# Mutating a minibinder against a bacterial thioesterase domain-containing protein

The target was a bacterial thioesterase domain-containing protein.

Target sequence: MHWHETNVTVRFNEADQWGMVWYANYFAYVEVARTEVLESVDLLPNQLVDLGFIAPIIHLECDYKAPARYNQKLTVRLTLLPQDVARLVFAFEIVDAEDRTCMVRGSTHQVLLKSNGTMVYKLKGELEKRIHRLARYFEVGTMH

Starting binder sequence: MRKSESISLVIDIDFDPDDGTVKVKVTYHDHDDDDDSRSETFYLDRKELKEFLKKLGLFFFFR

Predicted starting complex, target first:
């Protein structure tokens, strides 16, 4: 299993008046990492729509272990968990870039749908190829 | 005296394909103050869902 890592720095507008990051802003940091990976395998939202599919989030969890602060340097760690045909499940951790103290950890769950909203029961064609490249990047077993 | 050091946020999004409404359930749990857990349920249309997710920085997760 491989973890994708990217660095972010907490900006002034991402923290409250006491310098603590708003809980929701941690998801924006995760989105940076997700975008880097999805772009590398041609699965950005617009590319997925071009294939006739969408992947809405249906569930997310976030455990807040310690607050991040203004100007703190963070590392976002992202991996793909084993999945069935109908879902993409990413696990993430956000840690202090220097001492690796965990600020938050969690997961996002997306369901794969055709653009008309119906379920995808079997991966085929180009979508299958791109999902396979995503799974290979994270060293996750394919199509189980 | 010691305040909570750990809080969990869970968001569940359930789409109704028939009428275009979206059920969003948000659960907060403070692990250090016993089982202090609160849930709120929102019924949104697609436009309201997009605005809700924009405020959370999650807009890129939906198409």
């Amino acid at each position: 299993m491989h973890w994708h890592e990217t660095n972010v720095t907490v900006r002034f507008n991402e923290a409250d008046q006491w310098g603590m990051v708003w809980y929701a802003n941690y998801f924006a940091y995760v989105e940076v990492a997700r975008t880097e990976v999805l772009e590398s395998v041609d699965l950005l939202p617009n590319q997925l729509v071009d294939l006739g599919f969408i992947a809405p989030i249906i569930h997310l969890e976030c455990d807040y272990k310690a607050p991040a602060r203004y100007n703190q340097k963070l590392t976002v760690r992202l991996t793909l968990l084993p999945q069935d045909v109908a879902r993409l499940v990413f696990a993430f951790e956000i840690v202090d870039a220097e001492d690796r103290t965990c600020m938050v950890r969690g997961s996002t769950h997306q369901v794969l749908l055709k653009s008309n909203g119906t379920m995808v029961y079997k991966l085929k064609g180009e979508l299958e190829k791109r999902i396979h490249r995503l799974a290979r990047y994270f060293e996750v077993g394919t199509m189980h | 005296m010691r305040k909570s050091e750990s809080i969990s946020l869970v968001i569940d999004i359930d789409f109704d394909p028939d009428d275009g409404t979206v059920k969003v359930k948000v659960t907060y749990h403070d692990h250090d103050d016993d089982d202090d857990s609160r849930s709120e349920t929102f019924y949104l249309d697609r436009k309201e869902l997009k605005e809700f997710l924009k405020k959370l920085g999650l807009f890129f997760f939906f198409r």

All structures and outcomes described here were computed predictions, not laboratory measurements.

## D to S at position 12, F to N at position 60

The first candidate, mutated in the binder's first strand and C-terminal loop, was predicted to bind more weakly than its parent, the starting design. Binder D12 had hydrogen-bonded to target H59, and binder F60 had rested against target E31. The candidate could not be placed reliably, so either the shorter serine or the missing ring may have been responsible. Neither mutation was kept.

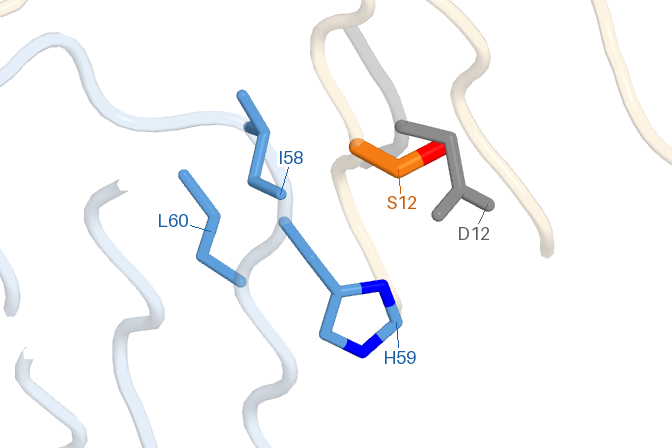
D to S at position 12, overlaid on the parent's pose near target I58, H59 and L60, with the old side chain gray, the new one orange and target residues blue. These views use one predicted model apiece and draw its polar contacts as dashes; the discussion ignores those that don't recur across predictions.

## I to D at position 7, I to T at position 11, F to M at position 60

These mutations produced a large predicted loss and were discarded. Binder I7 and I11 had paired through their backbones with target Y64 and L60, respectively, and I11 also packed against that leucine. No dependable pose emerged. Polar threonine may have suited the leucine poorly, but its effect could not be separated from the other two.

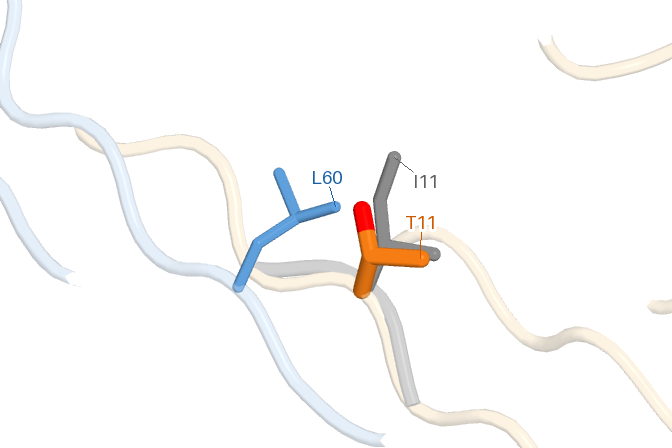
I to T at position 11, overlaid on the parent's pose beside target L60.

## S to L at position 6, S to E at position 8

This candidate underperformed in silico and was dropped. Binder S6, in a loop, had only grazed target Y64 and K65, while binder S8 hydrogen-bonded to target D63. The new pose was uncertain, but a glutamate beside that aspartate would plausibly have been repelled.

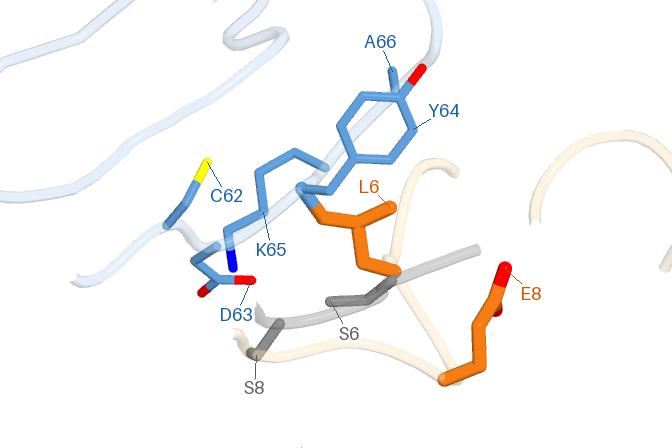
S to L at position 6 and S to E at position 8, near target D63, Y64 and K65.

## K to D at position 55

Reversing this charge in the binder's helix was predicted to be neutral. Both lysine and aspartate made only marginal contact with target A24, suggesting that charge mattered little here. The parent kept K55.

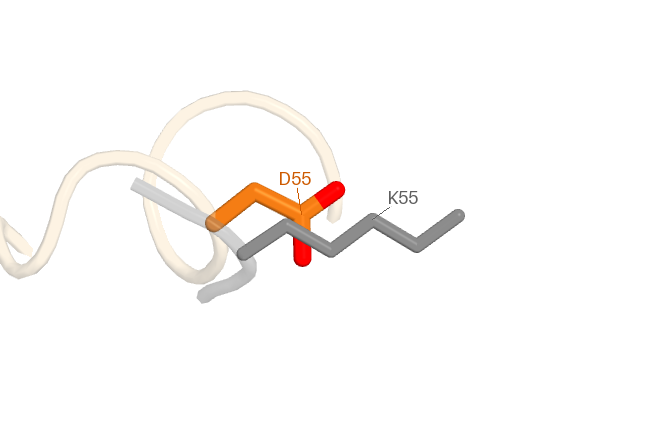
K to D at position 55, with no target residue close enough to draw.

## I to D at position 7, S to R at position 8

This pair in the first strand gave a predicted gain, and the candidate became the parent. Binder D7 preserved the backbone bond to target Y64, packed against it and added a hydrogen bond to target Y23. Binder R8 replaced serine's hydrogen bond with salt bridges to target E61 and D63, although binder V10 lost its packing against E61.

A long, positive side chain suits this acidic patch, consistent with the earlier predicted loss involving glutamate, but neither mutation was tested alone. D7 had also appeared in a rejected candidate, whose other mutations now looked more suspect.

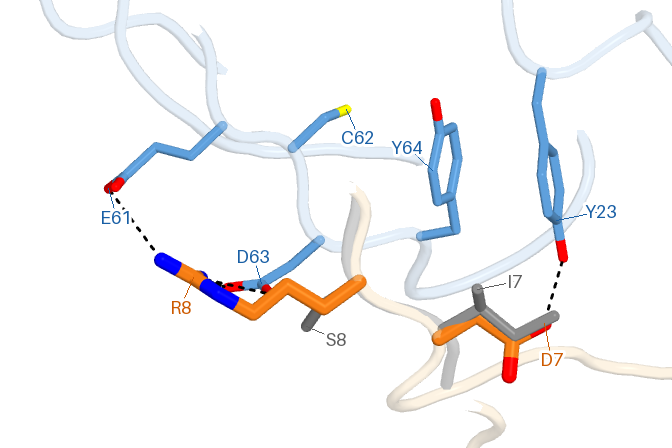
I to D at position 7 and S to R at position 8, with target Y23, E61, D63 and Y64.

## I to T at position 13, L to V at position 56

Predicted affinity was far lower, and the parent stood. Binder I13 had lain against target I57 and I58, pairing with the latter's backbone, while L56 in the binder's helix touched target A24 and F27. The candidate had no trustworthy pose. Both mutations removed nonpolar surface, which may have loosened either hydrophobic contact.

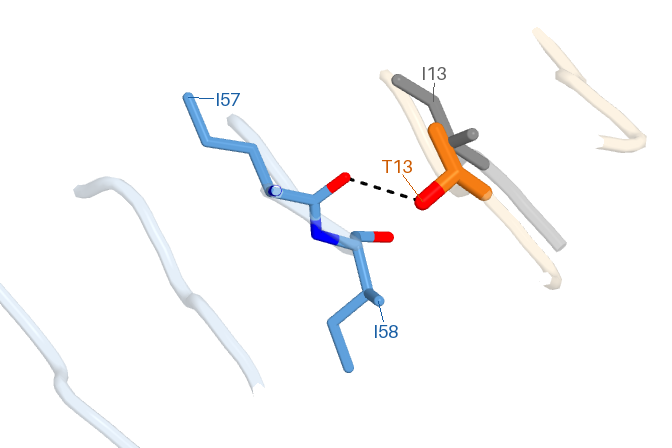
I to T at position 13, beside target I57 and I58.

## D to P at position 7, I to E at position 11

These strand mutations were predicted to be strongly deleterious and were rejected. Binder D7 and I11 had formed backbone bonds with target Y64 and L60; the new contacts could not be established. Proline lacks the amide hydrogen used in strand pairing, and glutamate would have brought charge against the target's leucine. Either could have disrupted the pairing.

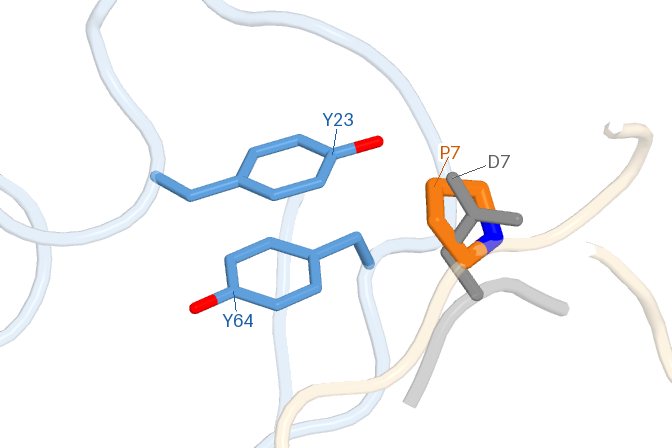
D to P at position 7, overlaid on the parent's pose near target Y23 and Y64.

## F to Y at position 61

This single loop mutation was predicted to strengthen binding and was carried forward. Binder F61 had contacted target E31, R34 and I57. The tyrosine instead lay against target L38, L44, P45 and A55, forming a backbone bond with A55, while binder L58 gained contact with target E31. The added hydroxyl had no evident partner, so the benefit may have come from a repositioned loop.

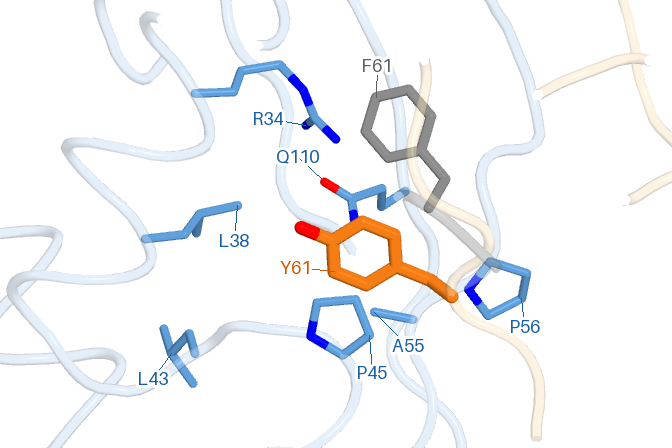
F to Y at position 61, among target R34, L38, P45 and A55.

## Y to R at position 28

Mutating the binder's second strand brought a predicted loss, so Y28 stayed. Both residues touched target Y23, but with arginine, binder L58 lost contact with target E31. An aromatic ring may have supported the target's tyrosine better than a flexible, charged chain.

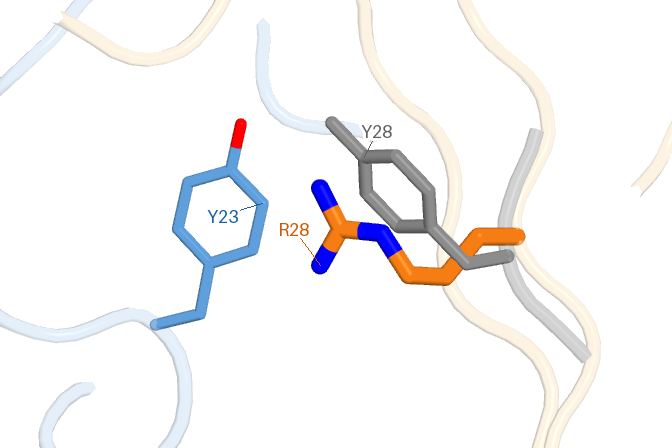
Y to R at position 28, beside target Y23.

## V to N at position 10, Y to L at position 61

The candidate underperformed by a wide margin in silico and was set aside. Binder V10 had merely brushed the target's strand, whereas binder Y61 had nestled among target L38, L44, P45 and A55. Without a reliable pose, the cause remained open: leucine may have filled that site poorly, or asparagine may have destabilized the binder's strand.

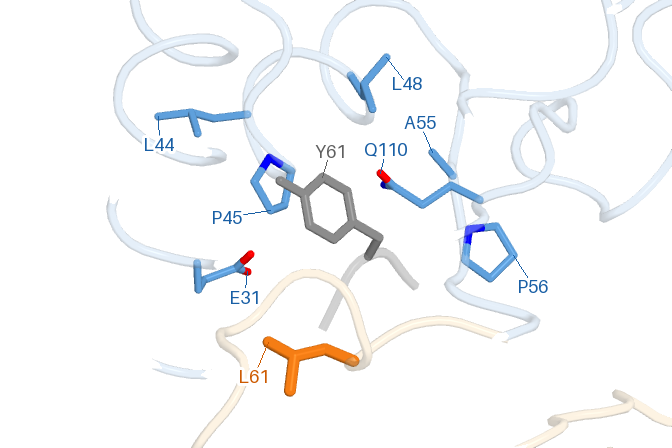
Y to L at position 61, overlaid on the parent's pose near target L44, P45 and A55.

## F to Y at position 15, F to P at position 59

These loop mutations were predicted to be beneficial, and both entered the parent. Binder F15 had lacked a persistent contact in the previous parent, but Y15 lay along target P56, I57 and I58 and hydrogen-bonded to the I57 backbone. Binder P59 still touched target E31 and P45, giving up contact with target T35 and a backbone hydrogen bond to E31.

Nearby, binder Y61 exchanged its backbone bond to target A55 for hydrogen bonds to target R34 and Q110, while binder D7 and R8 lost some packing. The new hydroxyl, a loop stiffened by proline, or both could explain the result.

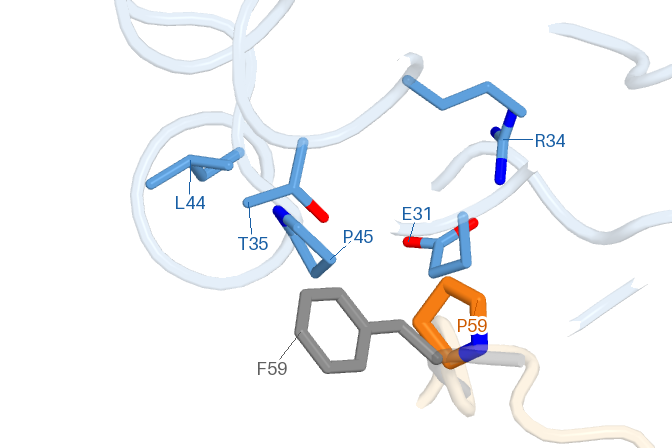
F to P at position 59, near target E31, T35 and P45.

## D to G at position 7, P to L at position 17, R to N at position 63

Predicted affinity was essentially unchanged, and the parent was retained. Binder G7 kept the backbone bond to target Y64, binder N63 touched target V49 as arginine had, and position 17 remained unengaged. Binder R8 regained packing against target D63, while binder Y61 lost its hydrogen bond to target Q110. The aspartate side chain thus seemed dispensable in this background.

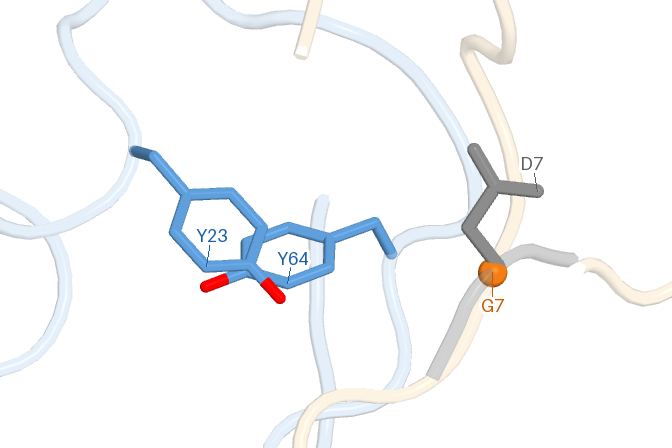
D to G at position 7, near target Y23 and Y64.

## L to H at position 56

This helix mutation was predicted to weaken binding and was not kept. Leucine had contacted target A24 and formed a backbone bond with target A28; histidine instead touched and hydrogen-bonded to target Y23. Despite some new packing elsewhere, binder Y15 lost packing against target I57, and binder Y61 lost its bond to target Q110. The polar ring apparently suited the site beside A24 less well.

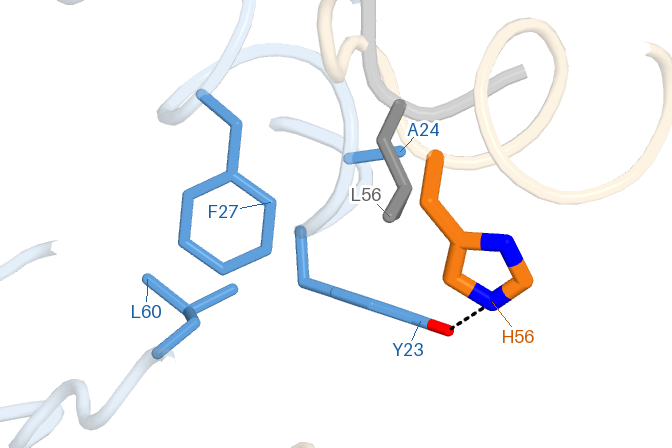
L to H at position 56, among target Y23, A24 and F27.

## E to Q at position 51, R to N at position 63

This candidate matched the parent in silico and did not replace it. Neither residue at helix position 51 engaged the target steadily, and binder N63 preserved contact with target V49. Binder D7 gained contact with target Y23, while binder Y61 lost its hydrogen bonds to target R34 and Q110, suggesting that those bonds were not essential.

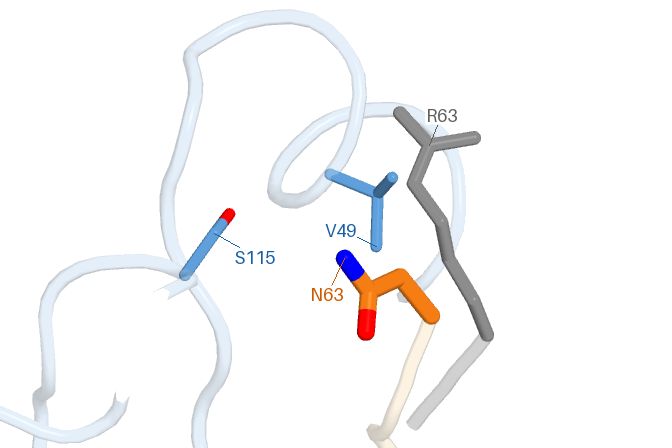
R to N at position 63, near target V49 and S115.

## S to F at position 6, P to N at position 59, Y to M at position 61

Together these loop mutations were predicted to be neutral, and none was adopted. Binder F6 traded serine's contacts with target K65 for packing against target Y23 and Y64. Binder N59 scarcely reached target E31, and binder M61 settled against target P56 and I57 without tyrosine's hydrogen bonds. Better packing at one end may have offset losses at the other.

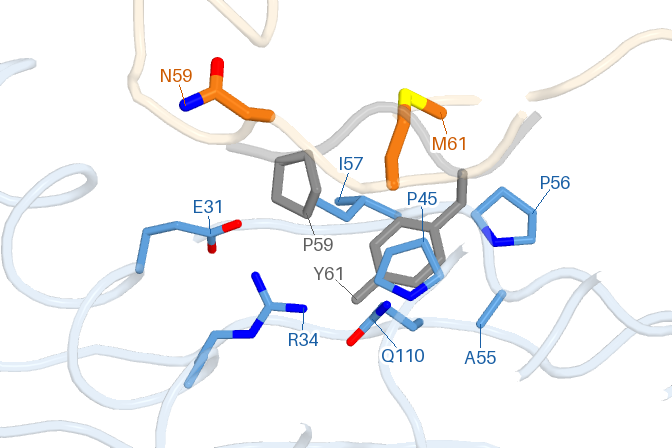
P to N at position 59 and Y to M at position 61, with target E31, P45, P56 and I57.

## S to L at position 6, P to L at position 17, D to E at position 33

This candidate outperformed the parent in silico and replaced it. Binder S6 had hydrogen-bonded to target K65, whereas L6 lay against target Y23 and Y64 and bonded to Y23 through its backbone. Binder loop positions 17 and 33 had no lasting target contact before or after.

Leucine against two aromatic rings was the likeliest explanation, though it was never isolated. Its earlier appearance in a predicted loss may have reflected the accompanying glutamate at position 8 or the different parent.

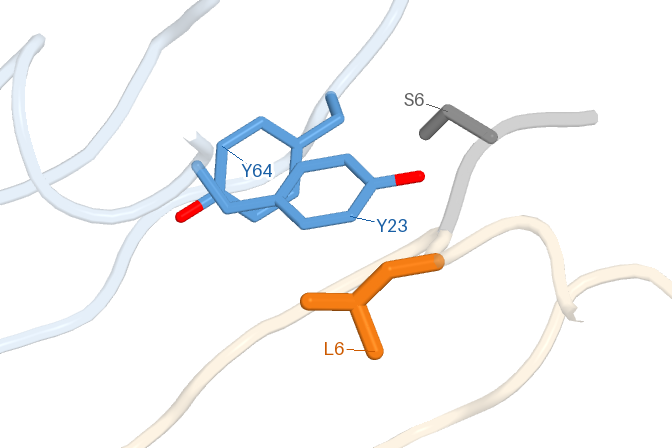
S to L at position 6, with the old binder overlaid on the new pose beside target Y23 and Y64.

## L to Y at position 56

Tyrosine produced neither a predicted gain nor a loss, so L56 remained. Binder Y56 kept contact with target A24 and reached target F27, but lacked the backbone bond to target A28. Among other shifts, binder K3 gained a salt bridge with target D16, and binder L58 lost contact with target E31. Unlike histidine, tyrosine stayed against A24, which may explain why it was tolerated.

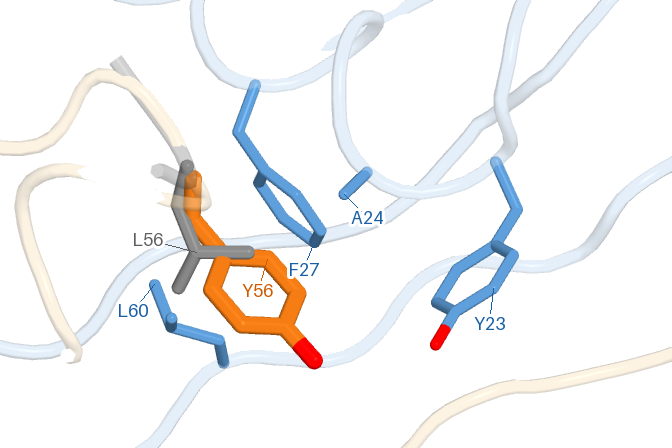
L to Y at position 56, among target Y23, A24 and F27.

## E to K at position 5

This charge reversal left predicted affinity about the same and was not retained. Binder E5, in a loop, had only skimmed target Y23, and lysine found no stable partner, so there was apparently little to gain or lose.

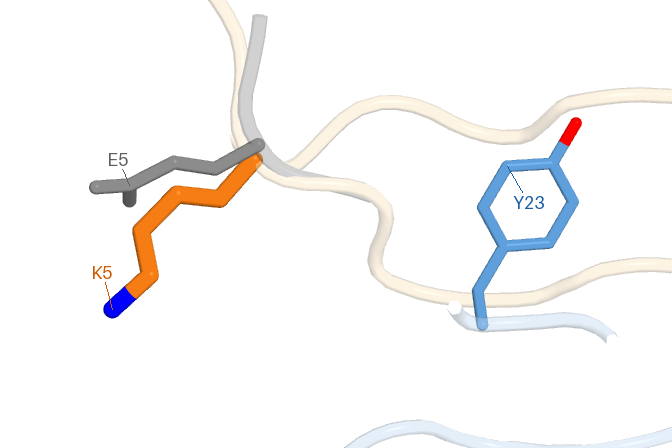
E to K at position 5, near target Y23.

## What the predictions favored

The best design carried L6, D7, R8, Y15, L17, E33, P59 and Y61. Its interface was modelled with confidence, and its predicted affinity was far higher than the starting design's.

Final binder sequence: MRKSELDRLVIDIDYDLDDGTVKVKVTYHDHDEDDDSRSETFYLDRKELKEFLKKLGLPFYFR

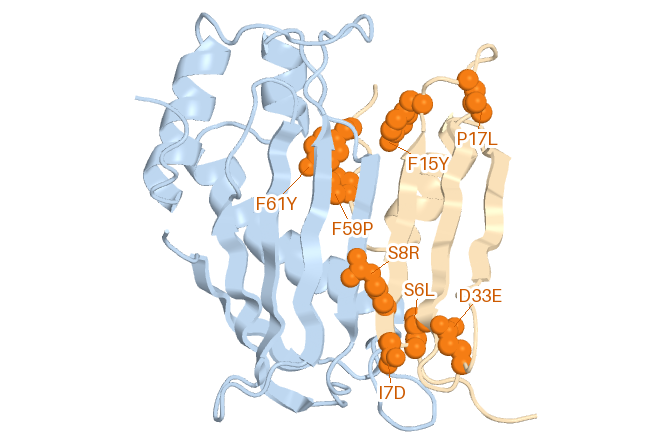
The final complex, with the target pale blue, the binder pale orange and side chains that differ from the start as orange spheres.

The predictions favored a binder strand whose positions 7, 9, 11 and 13 paired with the backbones of target Y64, C62, L60 and I58. Position 7 tolerated even glycine, while the other three supplied hydrophobic side chains. Alongside them, the preferred design placed leucine at 6 against target Y23 and Y64, arginine at 8 against acidic target E61 and D63, and aspartate at 12 beside target H59.

Beyond the strand, the models favored leucine or tyrosine at 56 against target A24, and retained binder L58 against target F27 and L60. Tyrosine at 15, along target P56 to I58, was favored together with proline at 59. At 61, near target P45 and A55, tyrosine was preferred to phenylalanine, although methionine was tolerated in one combination. Charge at binder positions 5, 51, 55 and 63 appeared to matter little.

The clearest changes to avoid, each predicted to be deleterious alone, were arginine at 28 and histidine at 56. Combined mutations argued less directly against proline at 7, an acid at 8, polar residues at 11 or 13, valine at 56 and leucine at 61.